# A nanobody interface with an Actinomycetes SnoaL-like domain-containing protein

Target sequence: MDFTAAVNLHLTTIGKRDLDGYLSTVHDEVSLIMPNGKLLSGREEVAAFHRGWFDDPDWSWELDLQRSTTAGDTGVAIFAVDYHDLDGNGQPYELSYLLTLVFVRNGDTWLLLHDQNTPR

Starting nanobody (VHH) sequence: QVQLVESGGGLVQAGGSLRLSCAASGSRFSGYNFGWYRQAPGKQRELVAAIDIVDDTDYGDFVKGRFTISRGNAKNTVYLQMNSLSVEDTAVYYCAAGRFFRPIGVFDYWGQGTQVTVSS

Structure prediction before any mutation:
Amino acid sequence: MDFTAAVNLHLTTIGKRDLDGYLSTVHDEVSLIMPNGKLLSGREEVAAFHRGWFDDPDWSWELDLQRSTTAGDTGVAIFAVDYHDLDGNGQPYELSYLLTLVFVRNGDTWLLLHDQNTPR
Amino acid sequence: QVQLVESGGGLVQAGGSLRLSCAASGSRFSGYNFGWYRQAPGKQRELVAAIDIVDDTDYGDFVKGRFTISRGNAKNTVYLQMNSLSVEDTAVYYCAAGRFFRPIGVFDYWGQGTQVTVSS
């Protein structure tokens, strides 16, 4: 599986809210930084966050590829994200941020090593 | 919609203990950060304890190990165990909630509060 296919699989699992599929694309040593600056370290914390997020049917997002590049066994994909959700009162709100995904080659596939969310 | 209802307040002797509960409804519990705040008459509301979506906790300096925040996953309930209470802990205690992306310490939803009165 090439890098582009691995990124697409990863994003497809999020769009389907498929936690097991999502975690199959994730390295054991993954880290994730949330838009508010919270660092999640390791698969257990990343899984706990995504379990809660995938249980929420109200959000959607639109992704626009900004950059995709590989160097050796490392791949980086950057998306502009328009995120749509409902607040606790049922009122719509939006967020804009950059999603940076860093993958590493692992045998015949690529696994997510870092997920960075940068507010715009 | 997130709705928060506090309970467990009341009158307690100095040195005693109380357990406050906050029942969260109308949304998925795991997608929210929670906090307990208190406000005594004539004083500003102050952070007592916070718990985030991966169960990391933070406490106000005045707590000094006496209070513990926890999350009851199966019941969408957040607890504040308060031990070694003193007269200075007399206040209205509020449960608060915010979505995972909110800045740390920022909460959008608040309960009506429960009175804690510590007698000497």
């Amino acid at each position: 599986m090439d890098f582009t296919a691995a990124v697409n699989l990863h994003l497809t699992t999020i769009g389907k809210r498929d936690l097991d599929g999502y975690l199959s694309t994730v390295h054991d040593e993954v880290s994730l930084i949330m838009p508010n600056g919270k660092l999640l370290s390791g698969r257990e914390e990343v899984a706990a966050f995504h379990r809660g997020w995938f249980d929420d049917p109200d959000w959607s997002w639109e992704l626009d590829l900004q950059r995709s590049t590989t160097a050796g066994d490392t791949g980086v994909a950057i998306f502009a994200v328009d995120y749509h959700d409902l607040d606790g009162n049922g009122q719509p709100y939006e967020l804009s941020y950059l999603l940076t995904l860093v993958f590493v080659r692992n045998g015949d596939t690529w696994l997510l090593l870092h997920d960075q969310n940068t507010p715009r | 919609q997130v709705q928060l209802v506090e309970s467990g307040g009341g009158l307690v002797q100095a040195g005693g203990s109380l357990r406050l509960s906050c029942a969260a409804s109308g949304s998925r519990f795991s997608g929210y950060n929670f906090g307990w705040y208190r406000q005594a008459p004539g004083k500003q509301r102050e952070l007592v304890a916070a718990i985030d979506i991966v169960d990391d906790t933070d406490y106000g300096d005045f707590v000094k190990g006496r209070f513990t925040i926890s999350r009851g996953n199966a019941k969408n309930t957040v607890y504040l165990q308060m031990n070694s209470l003193s007269v200075e802990d007399t206040a209205v205690y509020y449960c608060a909630a915010g979505r995972f992306f909110r800045p740390i310490g920022v909460f959008d939803y608040w309960g009506q509060g429960t009175q804690v009165t510590v007698s000497s």

The site on the SnoaL-like protein combined a hydrophobic patch (M34, F49 and W53), an acidic stretch around D55 and D56, and a strand-loop-strand segment from Y83 to L95. Residues are numbered sequentially along each chain, without an antibody numbering scheme.

In the starting binder, F100 of CDR3 lay against the hydrophobic patch, R99 formed salt bridges with target D56 and D85, and F101 rested on target Y93 and L95. From CDR2, I53 shared the patch, V54 met target L40 and E45, and D52 and D56 paired with target K38. R28 of CDR1 reached target D55, while the binder's N-terminus and Y109 met the target loop at G88 and N89.

All structures and outcomes here were computed, and none was checked by experiment. Each mutant was made from the best design so far, the incumbent, and compared with it.

## The CDR1 and CDR2 surfaces

The binder mutation S30->R, in CDR1, left the modelled interface about as good as before. Serine had only grazed target G52. Arginine formed a salt bridge with target D55 but also lay against target R51, so repulsion may have offset the attraction. The starting design remained the incumbent.

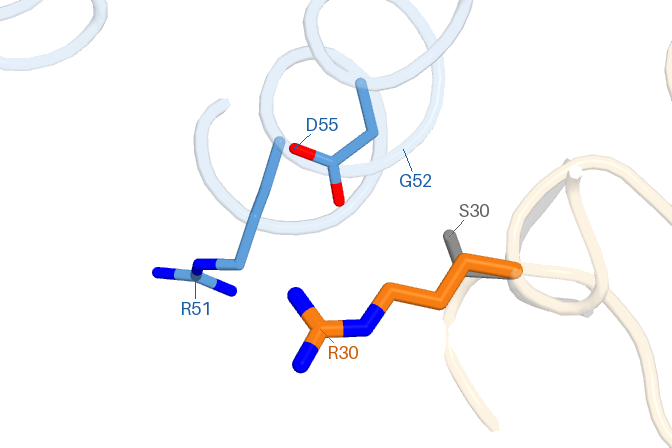
S30->R, with the old side chain in gray, the new one in orange, and target R51, G52 and D55 in blue. In every panel, a dashed line is a polar contact in that particular model; some don't hold up in repeat predictions, and the text doesn't count them.

In CDR2, V54->Y underperformed by a wide margin in silico. Valine had fitted against target L40 and E45, whereas the tyrosine mutant could not be placed reliably on the target. A large ring may have been too bulky here, although no dependable contacts were available to show it.

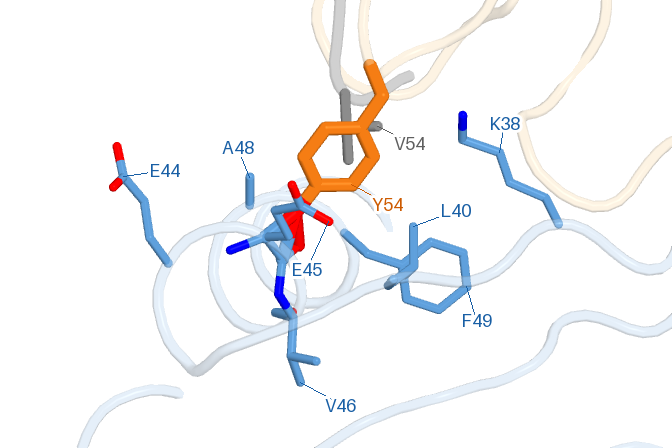
V54->Y with target K38, L40, E44, E45, V46, A48 and F49.

S30->K was computed to be unfavorable. Lysine only brushed target D55, without the salt bridge that arginine had made. Nearby, binder R28 gave up its packing against target D55 and paired with target D58. Simply adding positive charge near the acidic stretch did not appear to help.

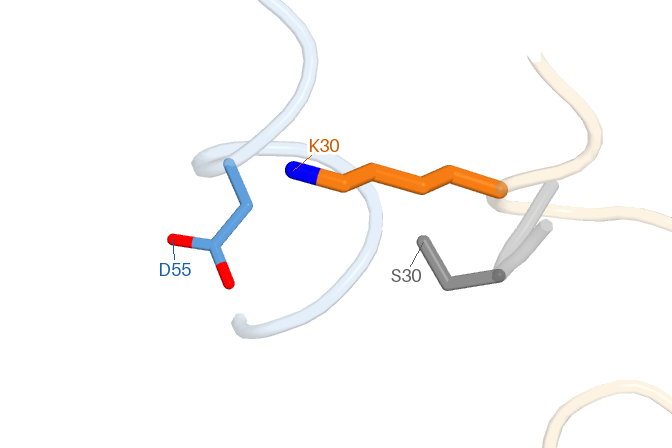
S30->K beside target D55, with the old binder laid onto the new pose.

With Y32->N, also in CDR1, the modelled interface deteriorated. Tyrosine had made only glancing contact with target G88, and asparagine made no persistent contact. Binder Y109, however, lost its hydrogen bond to the target G88 backbone, and binder R28 rearranged its contacts. The tyrosine may therefore have mattered by positioning its neighbors.

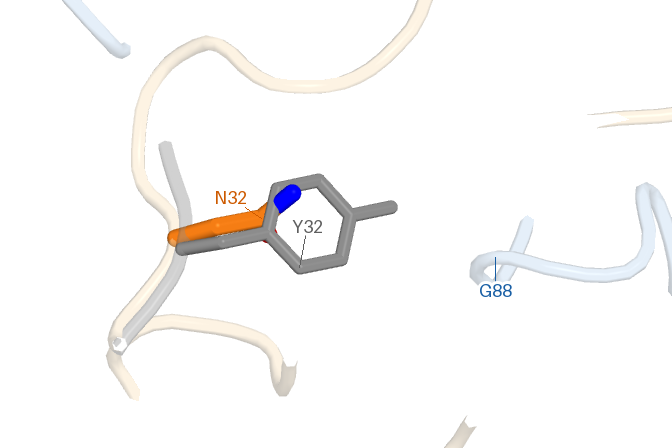
Y32->N near target G88.

## Target Y93, the hydrophobic patch and their surroundings

The CDR3 mutant F101->H greatly outperformed the incumbent in silico. Histidine kept phenylalanine's contact with target Y93 and L95 and added a hydrogen bond to that tyrosine. Binder R99 also gained a hydrogen bond to target Y93, and binder I104 settled against target K38. An imidazole offers both a flat face and polar nitrogens, which plausibly suited a partner with a ring and a hydroxyl. This mutant became the incumbent.

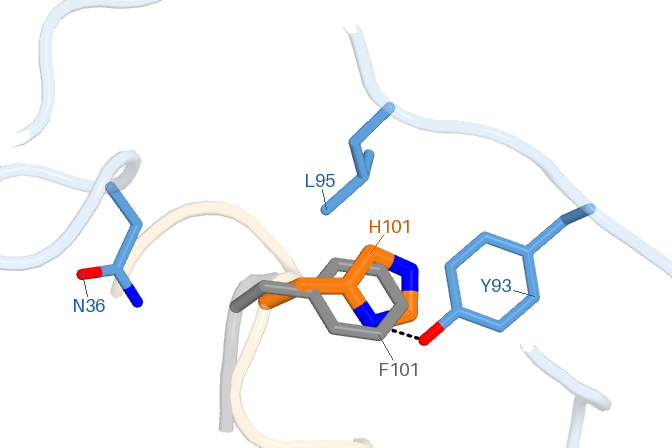
F101->H with target N36, Y93 and L95.

The modelled interface improved with G31->L in CDR1. Glycine had made no lasting contact, while leucine reached target F49, G52, W53 and D56. Binder R99 gained contact with target D87, although binder H101 lost touch with target L95. The benefit probably came from covering more of the hydrophobic patch with a nonpolar side chain. The new incumbent carried both L31 and H101.

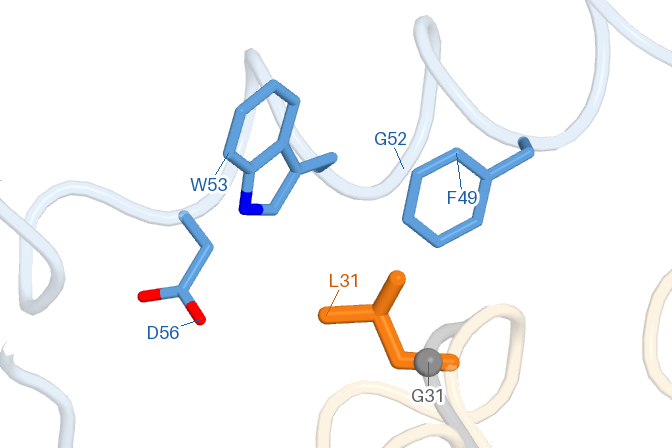
G31->L with target F49, G52, W53 and D56.

Y32->R was computed to be strongly unfavorable. Like tyrosine, arginine scarcely reached the target loop at G88. The larger changes lay elsewhere: binder R99 lost its salt bridges with target D56 and D85, binder R28 took up target D85, and binder L31 lost contact with target D56. As with asparagine, replacing this tyrosine seemed to disturb the side chains around it.

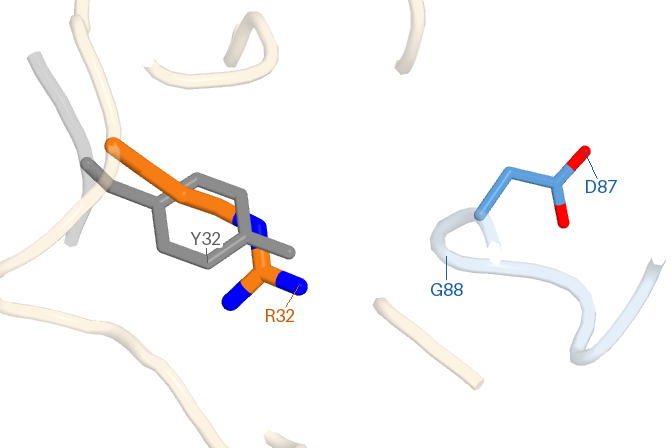
Y32->R near target D87 and G88.

In CDR3, F100->Y was neutral in silico. Tyrosine preserved the ring's contact with target M34 and F49 and the backbone hydrogen bond to target N36, while adding hydrogen bonds to target W53, Y83 and D85. A hydroxyl must shed water on burial, and the new bonds may only have repaid that cost. The incumbent kept F100.

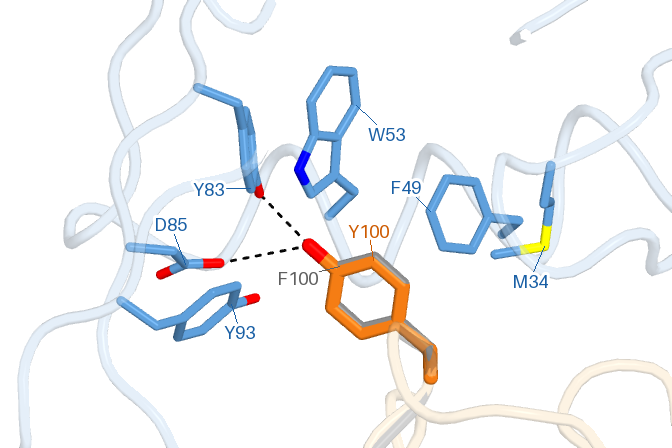
F100->Y with target M34, F49, W53, Y83, D85 and Y93.

V54->I made no appreciable difference to the computed outcome. Isoleucine retained valine's contacts with target L40 and E45 and extended to target K38, while binder L31 lost contact with target F49. The position evidently had room for a slightly larger branched aliphatic residue, but valine stayed.

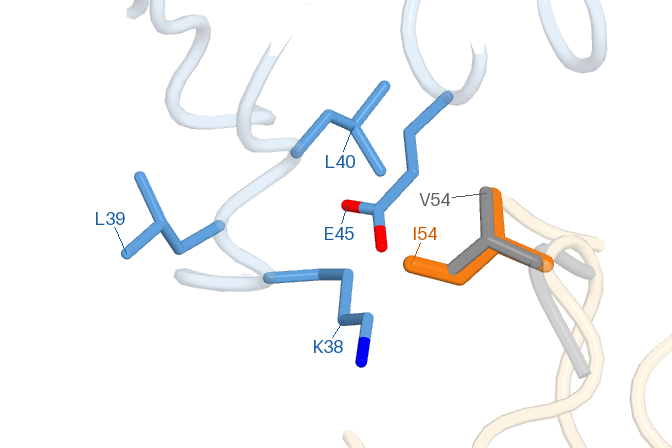
V54->I with target K38, L39, L40 and E45.

The reversion H101->F made the modelled interface deteriorate sharply. Phenylalanine lay against target Y93 and L95 but could not supply histidine's hydrogen bond. Contacts of binder R99 with target D87 and of binder I104 with target K38 also disappeared. Histidine's predicted advantage thus held with either glycine or leucine at binder position 31.

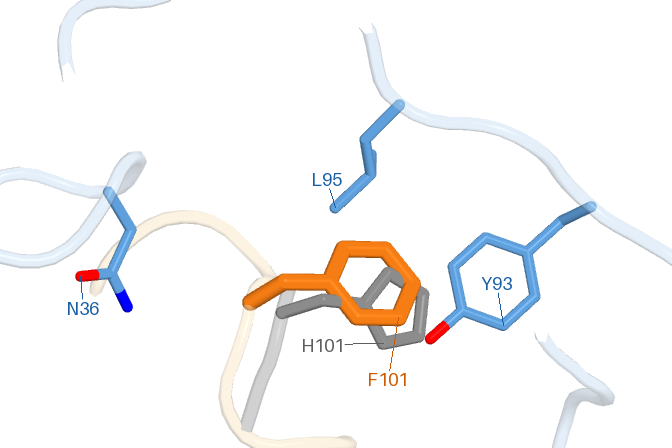
H101->F with target N36, Y93 and L95.

## The acidic residues and the neighboring patch

R28->H, in CDR1, underperformed the incumbent in silico. In the incumbent, arginine formed salt bridges with target D55 and D56 and a hydrogen bond to the target D55 backbone. Histidine still touched these aspartates but made none of the polar interactions. Being shorter and mostly uncharged at neutral pH, it was probably a poorer partner for carboxylates.

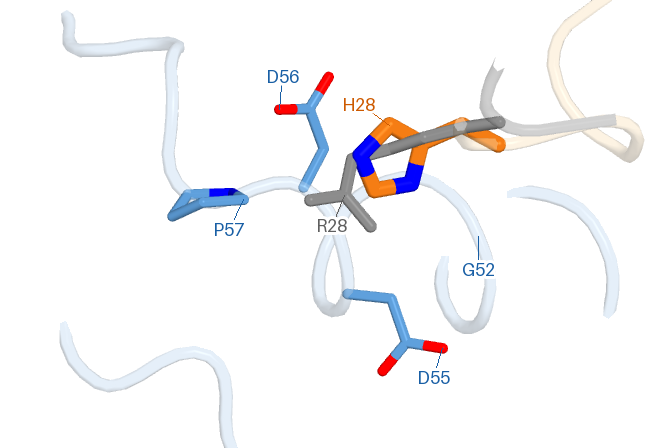
R28->H with target G52, D55, D56 and P57.

F100->I was computed to be highly unfavorable. Phenylalanine had rested on target M34 and F49, but with isoleucine no trustworthy arrangement of the complex emerged. Contacts could not explain the result, although it suggested that hydrophobicity alone was insufficient at this position.

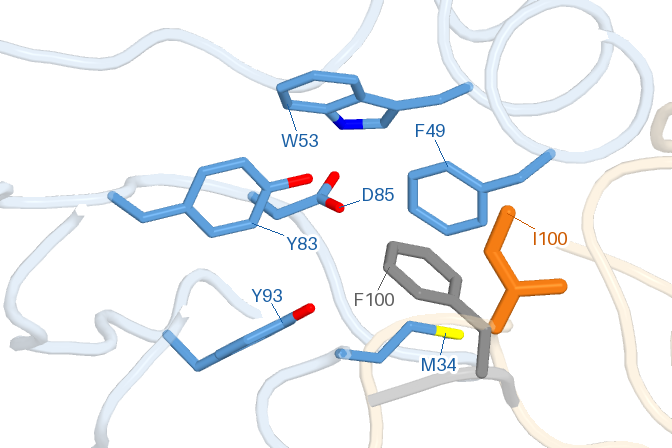
F100->I with target M34, F49, W53, Y83, D85 and Y93.

At the adjacent CDR3 position, R99->T severely underperformed in silico. Arginine had bridged target D56 and D85, hydrogen-bonded to target Y93 and the target L86 backbone, and lain along target D87. Threonine kept no regular contact with the target. It presumably lacked both the reach and the charge to join these separate parts of the site.

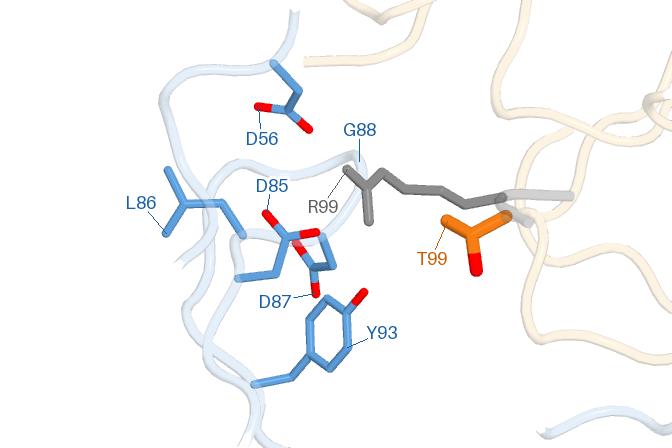
R99->T with target D56, D85, L86, D87, G88 and Y93.

The CDR2 mutant I53->Y was computed to be on a par with the incumbent. Isoleucine had touched target M34 and F49, and tyrosine touched target L40 and F49. Exchanging one nonpolar neighbor for another appeared to be an even trade, and the mutation was not carried forward. Binder position 53 thus accepted a ring that position 54 had not.

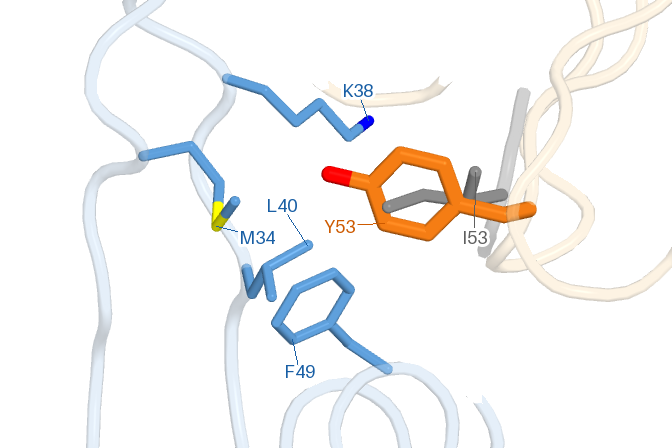
I53->Y with target M34, K38, L40 and F49.

With R28->K, the modelled interface neither improved nor deteriorated appreciably. Lysine lost arginine's interactions with target D55 but kept a salt bridge to target D56 and formed another with target D58. Set beside the histidine mutant, this suggested that a long cationic side chain mattered more than which aspartates it reached. Arginine was retained.

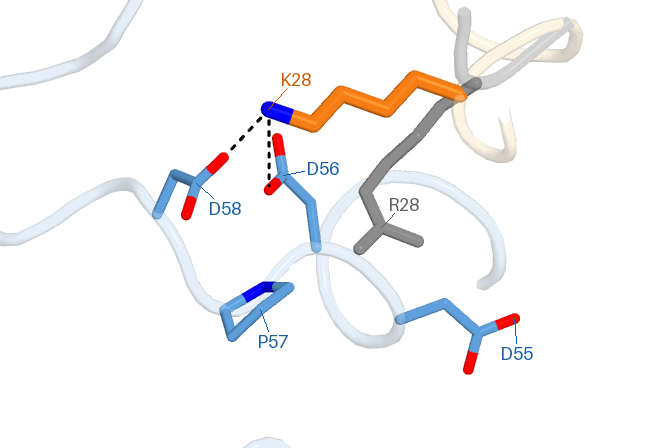
R28->K with target D55, D56, P57 and D58.

## The helical face from E45 to D55

F100->V fell far below the incumbent in silico. Valine touched target F49 and G52, but lost the contact with target M34 and the backbone hydrogen bond to target N36. The binder shifted, and its Q1 and V2 lost their hold on target N89 and G88. The small side chain probably could not fill the ring's place in the original orientation.

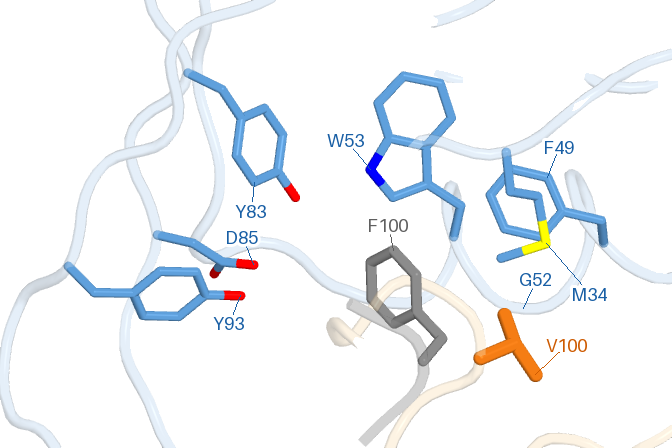
F100->V with target M34, F49, G52, W53, Y83, D85 and Y93.

The modelled interface deteriorated greatly with F100->L. Of phenylalanine's partners, leucine kept only target F49, and the binder adopted a different orientation. Isoleucine, valine and leucine had all been costly where tyrosine was tolerated, which implied that a flat aromatic ring helped to seat CDR3 on the patch.

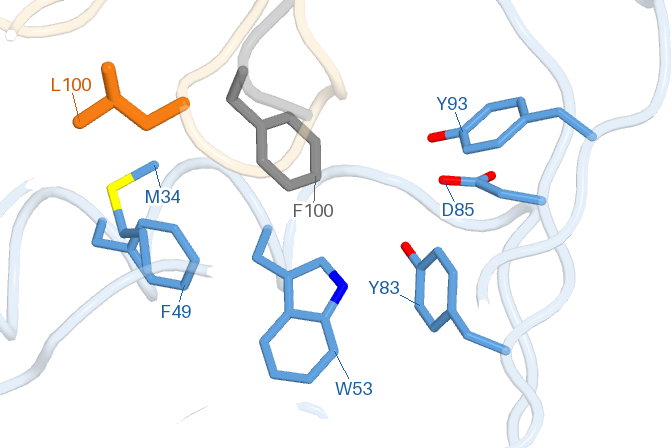
F100->L with target M34, F49, W53, Y83, D85 and Y93.

R28->F was computed to be unfavorable. The ring lay across target D55, D56 and P57 but could not reproduce arginine's salt bridges or its hydrogen bond to the backbone. In agreement with the histidine and lysine mutants, surface contact did not seem to replace positive charge here.

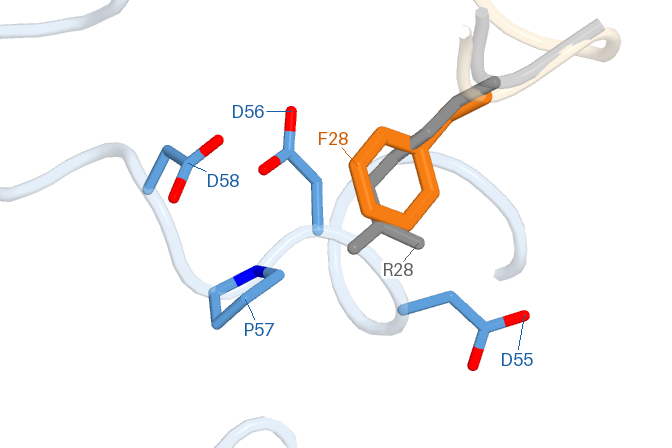
R28->F with target D55, D56, P57 and D58.

V54->H underperformed heavily in silico. Histidine met target K38 and E45 but lost valine's contact with target L40, and binder L31 parted from target F49. Together with the tyrosine and isoleucine mutants, this pointed to a preference for a compact aliphatic group beside target L40.

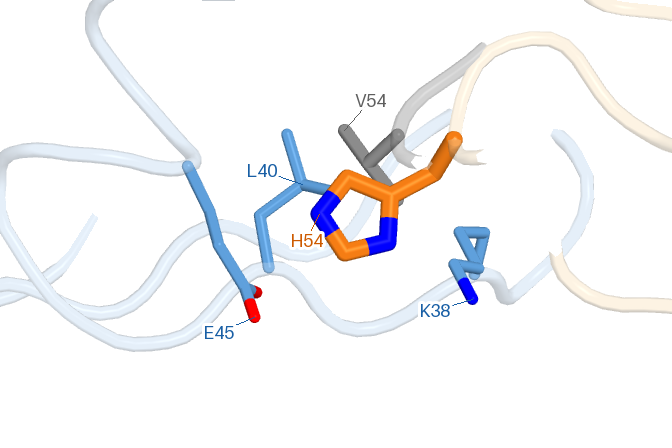
V54->H with target K38, L40 and E45.

## The whole interface

The best design carried G31->L and F101->H. It far outperformed the starting nanobody in silico, and its interface was predicted with confidence.

Final sequence: QVQLVESGGGLVQAGGSLRLSCAASGSRFSLYNFGWYRQAPGKQRELVAAIDIVDDTDYGDFVKGRFTISRGNAKNTVYLQMNSLSVEDTAVYYCAAGRFHRPIGVFDYWGQGTQVTVSS

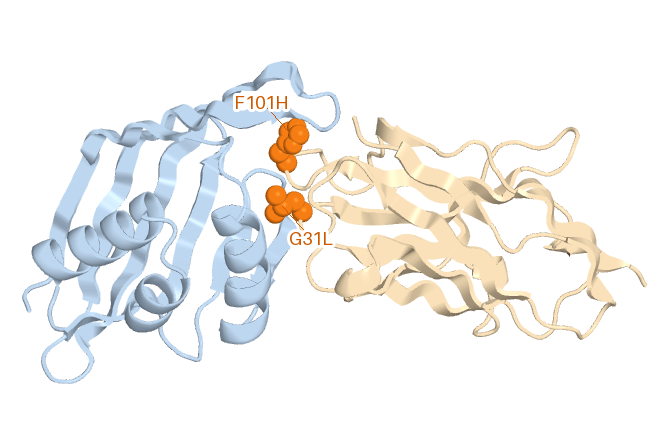
The final complex, with the target in pale blue, the binder in pale orange, and the side chains from G31->L and F101->H as orange spheres.

Against this target, the predictions favored a CDR3 built around binder positions 99 to 101. Arginine at 99 spanned target D56 and D85, phenylalanine or tyrosine at 100 covered target M34 and F49, and histidine at 101 both touched and hydrogen-bonded to target Y93. In CDR1, they favored leucine at 31 over the hydrophobic patch, arginine or lysine at 28 beside the acidic stretch, and tyrosine at 32 despite its slight direct contact. In CDR2, valine or isoleucine suited position 54, while 53 accepted isoleucine or tyrosine.

The predictions weighed most heavily against threonine at binder position 99, branched aliphatic residues at 100, phenylalanine at 101, rings at 54 and arginine at 32. Removing the charge at 28 carried a smaller penalty, and adding positive charge at 30 brought no benefit. Extra contacts alone were not enough: the computed gains came from giving a target tyrosine a hydrogen-bonding partner and from placing a nonpolar side chain on the hydrophobic patch.